Scientist: The target is the ECF transporter S component from Acidobacteriaceae bacterium.

Target sequence: MEEKRPSFQPLAITLTVVAAVLRLIPHPPNFAPVGSVALFGGARLRGWQAFVVPVLAMLITDPILSRMAGFPAYSWTSLVIYSCFMINVALGRAFLRRSSNPGRIAAVALAGSLQFYLITNFFVWLGDASLYARTASGLIDCYIAALPFLGRTVLGDLFYSAALFGAYALLSRHAVRGNGRTAAA

Starting minibinder: MVDEIFNLFMAAYELSLKEQVKFMKKMVKKLKKKLKEEGDNPQVRYNIAFIEYYLKNPPKDASEQYKIFKKAKKIAKKIVEEEEKEKKQ

A model of the two together, with the target as the first chain:
Amino acid sequence: MEEKRPSFQPLAITLTVVAAVLRLIPHPPNFAPVGSVALFGGARLRGWQAFVVPVLAMLITDPILSRMAGFPAYSWTSLVIYSCFMINVALGRAFLRRSSNPGRIAAVALAGSLQFYLITNFFVWLGDASLYARTASGLIDCYIAALPFLGRTVLGDLFYSAALFGAYALLSRHAVRGNGRTAAA
Amino acid sequence: MVDEIFNLFMAAYELSLKEQVKFMKKMVKKLKKKLKEEGDNPQVRYNIAFIEYYLKNPPKDASEQYKIFKKAKKIAKKIVEEEEKEKKQ
């Protein structure tokens, strides 16, 4: 079976870019494709493109989103977000490159949601001692306060991962079937 | 500062305006309690002034959100600077 090879780079690039642009649609609450874009790009794009294409999509869409949503683009918080984003790219490359298994995709998406939650909220705790004490209990309070956001992140990551990996599987299978017909003719 | 932490949450989770208001309400209560229990802190006063302006002038949409944040920062900074000047007189 050769269906698991990343053979349709234009399709993978197109889906990655389209998903990144979807973050700009005036939103349903709290459904962002960002984590899933990173996972999918890491899993289906070849070589350097796995890192460059999702990052460029984020760099281009961030200032547009910033003007629409009312927060500054390219702040020190961007370093934290892009680091978490790159970890998700790495997770997709490490665990999903040769798999279309829905259970594995869901598990890696959950791991991505969890690392995002853990890292971002660590920097929230570190960022202002007036908000959370620089103690173990302050750190725990910070994570507890962020638990509702973790739930929505998980739902968004599962939804958009299913959409991206599912669309890739369906559309690449259709293209292979079409190419087979053309070759036979 | 609270605006920087809020920007991290906005970037990370893309919070709705309703959720942003709820977050700000919880935070201002916590900060006012901290100010009473631990004494004066200009950073805490800045954070409180920022949030109070935001809550008095809630945005209707995302484009208004950016303008209100900029105004809240400007006003909160001015209030704290004037209070510090009065303490030195």

Colleague: The structures and binding effects here are model predictions, so experiments might show something different.

Scientist: What do A12Y, S16Y and K30W do to the binder?

Colleague: They are predicted to impair binding severely, leaving no reliable pose. Ala12 sits against target Phe116, where tyrosine may be too big. Ser16 has no steady contact and Lys30 only grazes target Leu131 and Tyr132, but any of the three could be responsible.

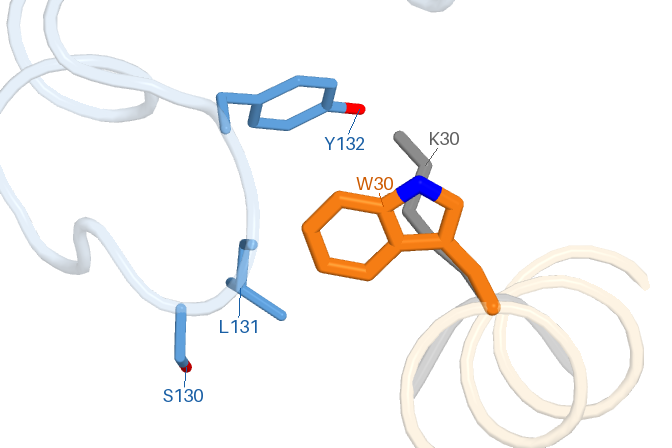
K30W overlaid on the earlier pose near target Ser130, Leu131 and Tyr132, with the old side chain gray, the new one orange and target residues blue. In every panel, a dashed line is a polar contact in that particular model; some don't hold up in repeat predictions, and the text doesn't count them.

Scientist: And Y13V with K34F?

Colleague: That design scores below the start, and its placement is uncertain. Tyr13 hydrogen-bonds to target Asn121 and lies against Phe149, and valine has neither its hydroxyl nor its reach. Replacing Lys34, which rests on target Ser130, may also contribute.

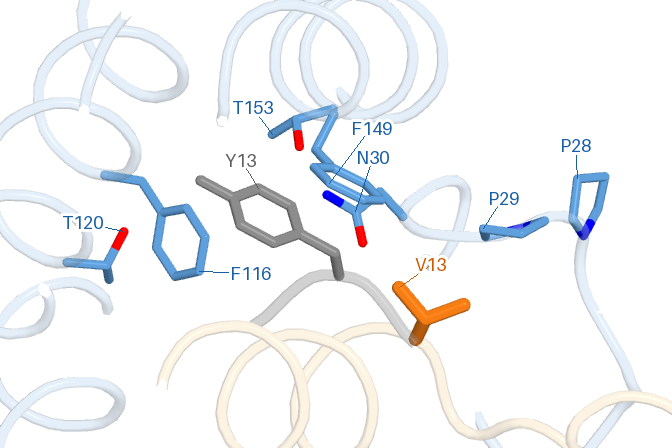
Y13V with target residues including Phe116, Thr120 and Phe149.

Scientist: What about Q43R alone?

Colleague: Predicted binding is essentially unchanged, so we keep the start. Gln43, in the binder's third helix, brushes target Asp128. Arginine brushes Asp128 and Ser130 but forms no salt bridge.

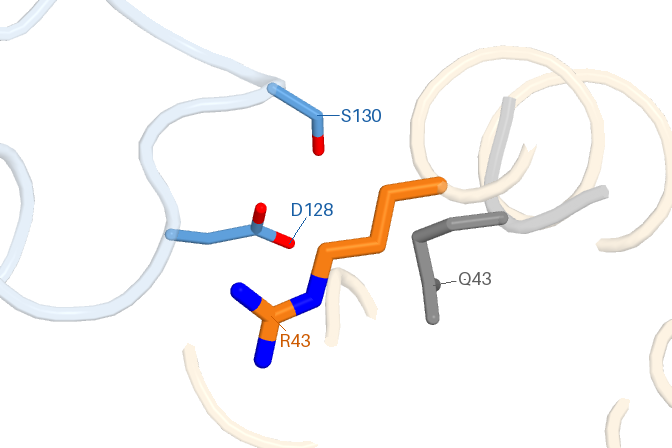
Q43R beside target Asp128 and Ser130.

Scientist: How do L8M and F9Y fare, in the first helix?

Colleague: The calculation favors them, and this becomes the working design. Like leucine, Met8 contacts target Thr77, Val80, Ile81 and Val124, but it trades Phe123 for Trp76. Tyr9 keeps target Phe149 and adds Val124, while binder Phe23 gains Ala145 and Phe149. Flexible methionine may suit this greasy patch, though the credit belongs to the pair.

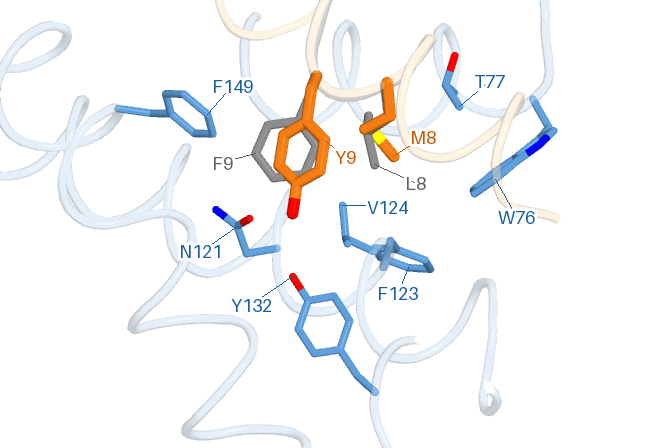
L8M and F9Y with target Trp76, Phe123, Val124 and Phe149.

Scientist: Suppose we make E4D, M8L and E14V.

Colleague: The result scores far below the working design and has no dependable pose. Glu4 only skims target Trp76 and Thr77, and leucine at position 8 was tolerated in the start. Valine cannot reproduce Glu14's salt bridge to target Arg23 or hydrogen bond to His27, but its effect isn't isolated.

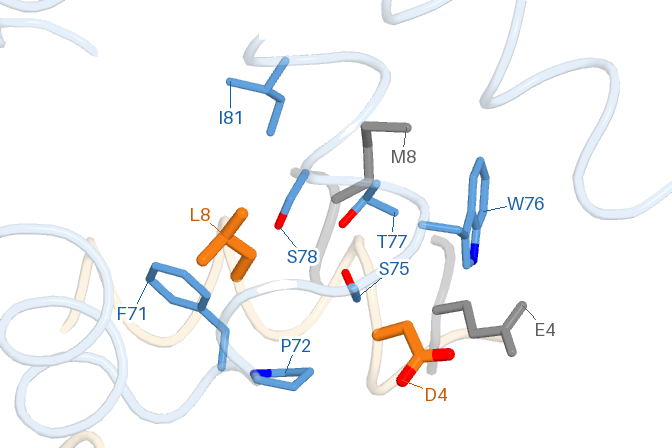
M8L and E4D overlaid on the earlier pose near target Trp76, Thr77 and Ile81.

Scientist: What about aromatics there, E4Y and E14W?

Colleague: They are strongly disfavored, and the calculation can't place the binder with confidence. Glu14 occupies a binder loop beside target Arg23, His27 and Leu65. Tryptophan might crowd that spot, though Tyr4 could also be at fault.

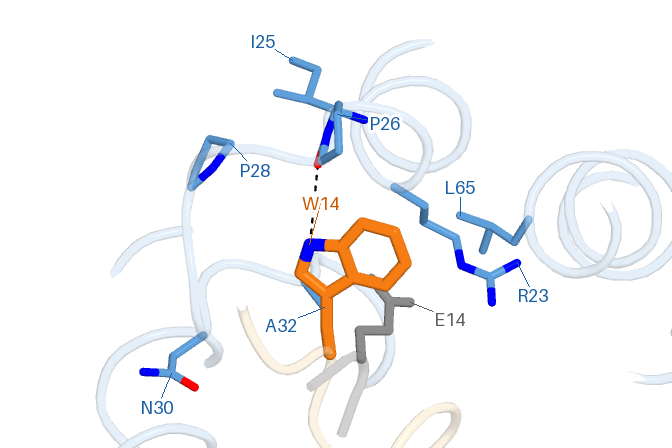
E14W with target residues including Arg23, Asn30 and Leu65.

Scientist: And A12N with Q43E?

Colleague: Predicted binding is greatly impaired, with no trustworthy pose. Ala12 nestles against target Ile81 and Phe116, probably a poor home for a larger, polar amide. Gln43 touches target Ser130, and glutamate there might be repelled by nearby Asp128.

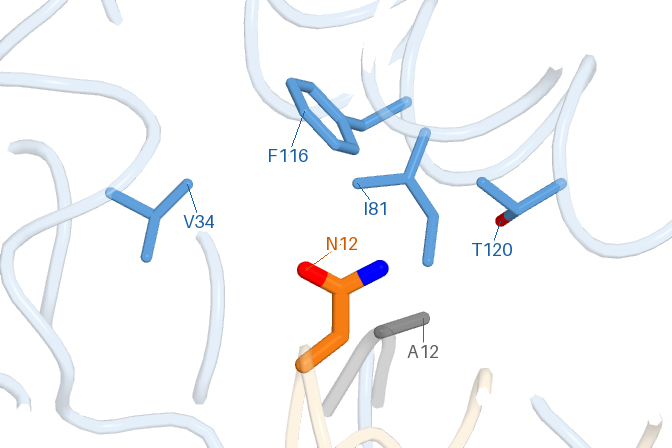
A12N among target Val34, Ile81, Phe116 and Thr120.

Scientist: How about V2I and M8N?

Colleague: That pair scores far lower and yields no settled pose. Val2 touches target Leu131 and bonds through its backbone to Asp128, which isoleucine could in principle also do. I suspect Asn8 more, since it puts a short polar group into methionine's largely hydrophobic site.

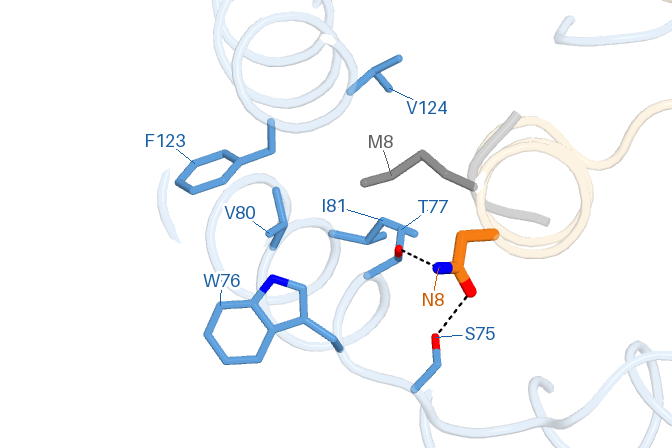
M8N with target residues including Trp76, Val80, Ile81 and Val124.

Scientist: What happens with I5R, E14Q and K30F?

Colleague: The calculation heavily disfavors them and finds no convincing pose. Ile5 lies on target Val124, Gly127 and Leu131, where a charge would plausibly be costly. Gln14 also gives up the charge that pairs with target Arg23, and Phe30 replaces a lysine with only glancing contacts, so the cause is unresolved.

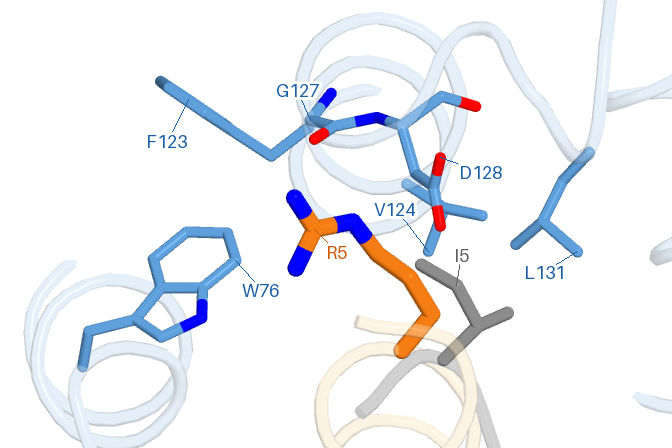
I5R near target Val124, Gly127, Asp128 and Leu131.

Scientist: Next, V28L and Y66L?

Colleague: These are predicted to improve binding, and both are carried forward. In the fourth helix, Tyr66 only grazes target Gly70, whereas leucine settles against Phe71 and Pro72, a natural hydrophobic match. Position 28 has no steady target contact either way, so any contribution is probably indirect. Binder Met8 swaps target Trp76 for Thr120, and Glu14 loses its salt bridge.

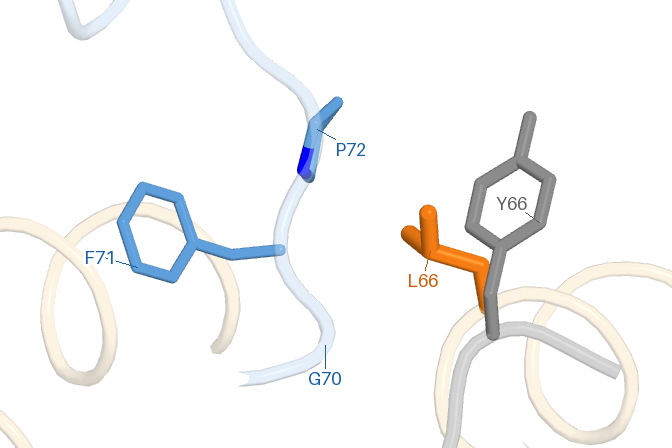
Y66L beside target Gly70, Phe71 and Pro72.

Scientist: And Q43K, S63E and L66Y?

Colleague: They score far below the working design. Tyr66 touches target Gly70 but gives up Phe71 and Pro72, Lys43 loses target Ser130, and position 63 stays without a steady partner. This fits leucine being useful at 66, without proving it.

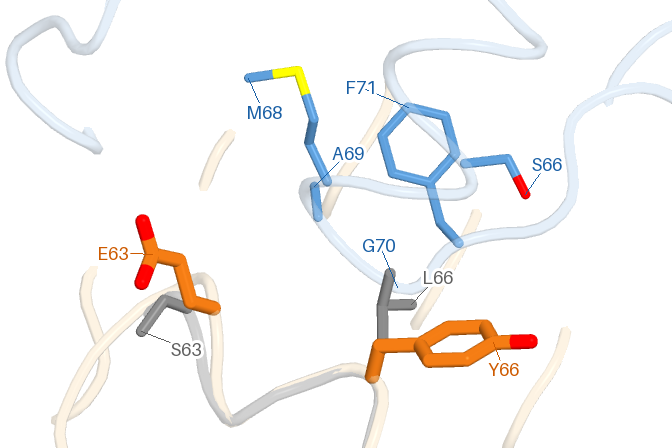
L66Y and S63E near target Ala69, Gly70 and Phe71, with the old binder overlaid on the new pose.

Scientist: What does E14G do by itself?

Colleague: It is favored by the calculation and joins the working design. Glutamate's hydrogen bond to target His27 goes, and glycine only skims Pro29 and Asn30. Elsewhere, binder Met1 gains a backbone hydrogen bond to Asp128 and Lys34 meets Ser130, while Ile5 loses Gly127 and Leu131. The contacts don't clearly explain the gain. Perhaps the loop benefits from glycine's small size or backbone freedom.

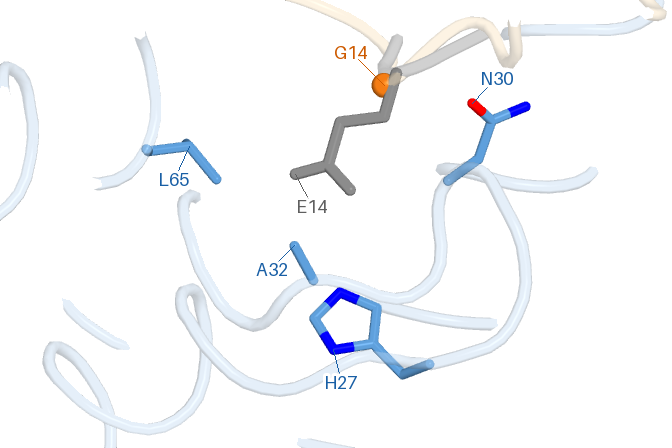
E14G near target His27, Asn30, Ala32 and Leu65.

Scientist: Then G14R with Q43Y?

Colleague: That is predicted to impair binding sharply. Arg14 makes only fleeting contact with target Arg23, Pro29 and Leu65, and brings like charges together. Tyr43 loses target Ser130. Binder Met8 and Ala12 both lose target Ile81, suggesting that the first helix shifts.

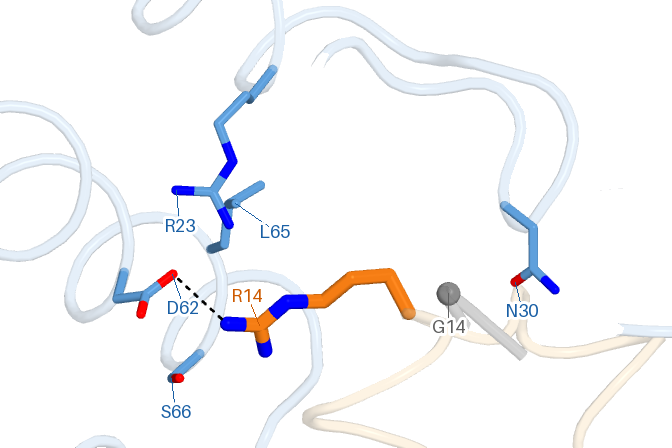
G14R with target residues including Arg23, Asp62 and Leu65.

Scientist: How do E4K and V44M compare?

Colleague: They score about level with the working design, which stays as it is. Lys4 skims target Trp76 and Thr77 just as glutamate does, so charge seems to matter little there. Met44 has less contact with target Ser130 than valine, while binder Ile5 and Asn47 pick up Leu131.

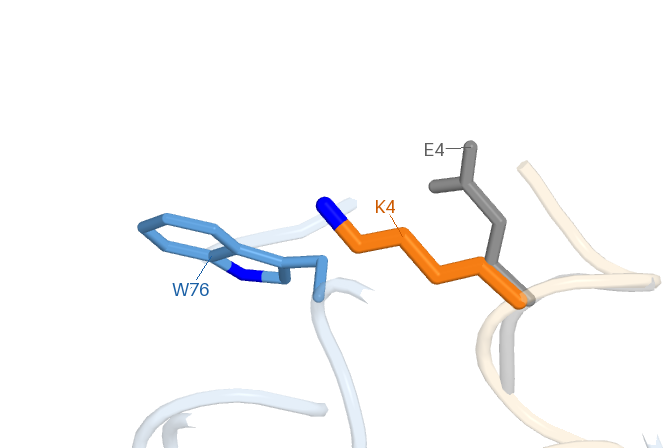
E4K beside target Trp76.

Scientist: What about A11Y and L31I?

Colleague: The calculation disfavors them. Tyr11 keeps alanine's contact with target Phe71, adds Thr77, Ser78 and Ile81, and hydrogen-bonds to Asp62. Ile31 retains target Leu131. However, binder Met10 loses Phe71 and Ala12 loses Ile81, so the ring may win its contacts at its neighbors' expense.

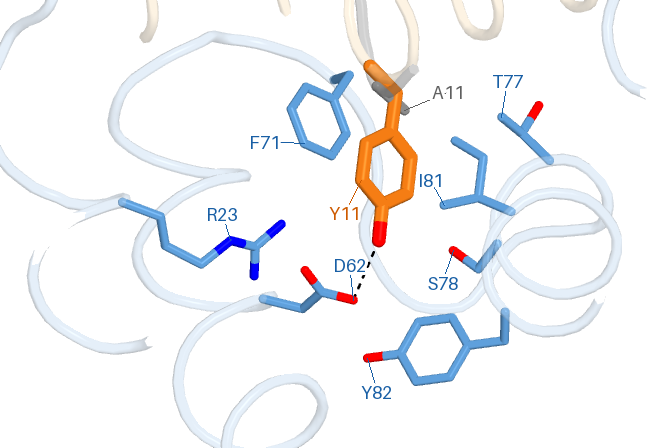
A11Y with target residues including Asp62, Phe71, Thr77 and Ile81.

Scientist: And A12G with A62L?

Colleague: This design scores far lower, with no reliable pose. Glycine removes the methyl group that meets target Ile81 and Phe116, and may loosen the first helix. Leucine adds bulk where binder Ala62 meets target Ala69. Either could be the problem.

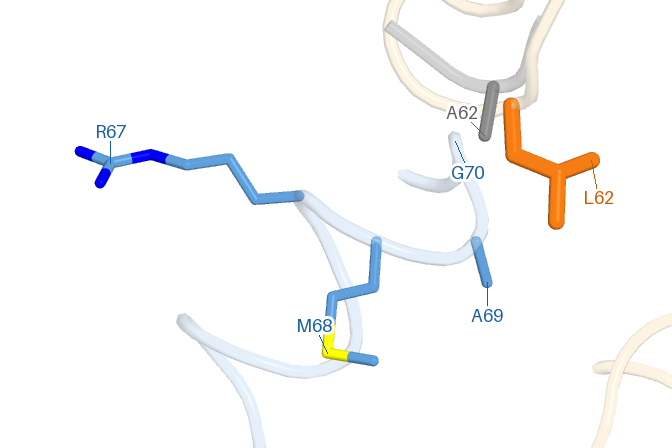
A62L overlaid on the earlier pose near target Arg67, Met68, Ala69 and Gly70.

Scientist: What comes of I5L, Q43R and Q65N?

Colleague: Together they are predicted to improve binding, and we keep all three. Leu5 holds on to target Val124 and adds Leu131. Arg43 retains Ser130 and forms a salt bridge with target Asp128. Asn65 stays against target Gly70 and now hydrogen-bonds to its backbone. Q43R alone was neutral in the start, so any benefit from it probably depends on its surroundings.

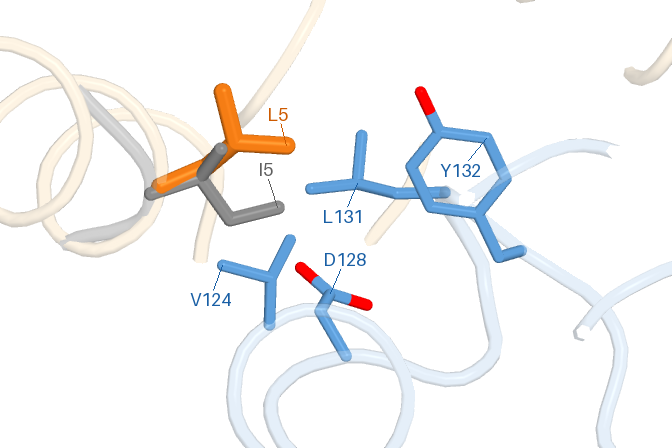
I5L near target Val124, Asp128, Leu131 and Tyr132.

Scientist: And M27V?

Colleague: It scores below the working design, so methionine stays. Met27 reaches from the second helix to target Leu131, which the shorter valine hardly touches. Binder Phe23 also loses target Ala145. Length seems to matter here, and valine is less suited to helices too.

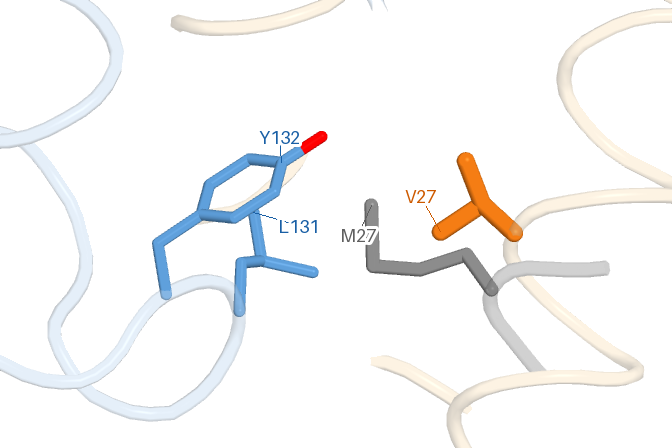
M27V beside target Leu131 and Tyr132.

Scientist: Which design is best overall?

Colleague: The one carrying I5L, L8M, F9Y, E14G, V28L, Q43R, Q65N and Y66L. It scores far above the start, and its interface is predicted with confidence.

Final sequence: MVDELFNMYMAAYGLSLKEQVKFMKKMLKKLKKKLKEEGDNPRVRYNIAFIEYYLKNPPKDASENLKIFKKAKKIAKKIVEEEEKEKKQ

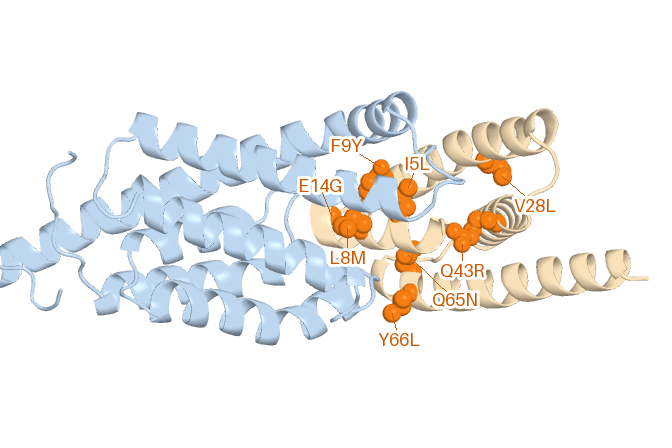
The final complex, with the target pale blue, the binder pale orange and the side chains that differ from the start as orange spheres.

Scientist: So what does this target want from a binder?

Colleague: The predictions favor a closely fitted, mostly hydrophobic first helix. Binder Leu5 covers target Val124 and Leu131, Met8 fills the patch around Val80, Ile81 and Val124, and small alanines at 11 and 12 meet Phe71, Ile81 and Phe116. Tyr9 and Tyr13 lie against target Phe149, with Tyr13 also hydrogen-bonding to Thr120 and Asn121. Glycine is preferred at loop position 14.

Around that core, they favor a long nonpolar side chain at binder position 27 for target Leu131, and leucine at 66 for Phe71 and Pro72. Polar contacts complete the interface: binder Arg43 and Asn47 with target Asp128 and Ser130, Glu19 with Arg152, and Asn65 with the backbone of Gly70.

They argue against charged or polar residues at binder positions 5 and 8, extra bulk at 11, 14 or 62, replacing Ala12, and shortening Tyr13 or Met27. Of those warnings, only the one for Met27 rests on a single mutation; the others are inferred from combinations.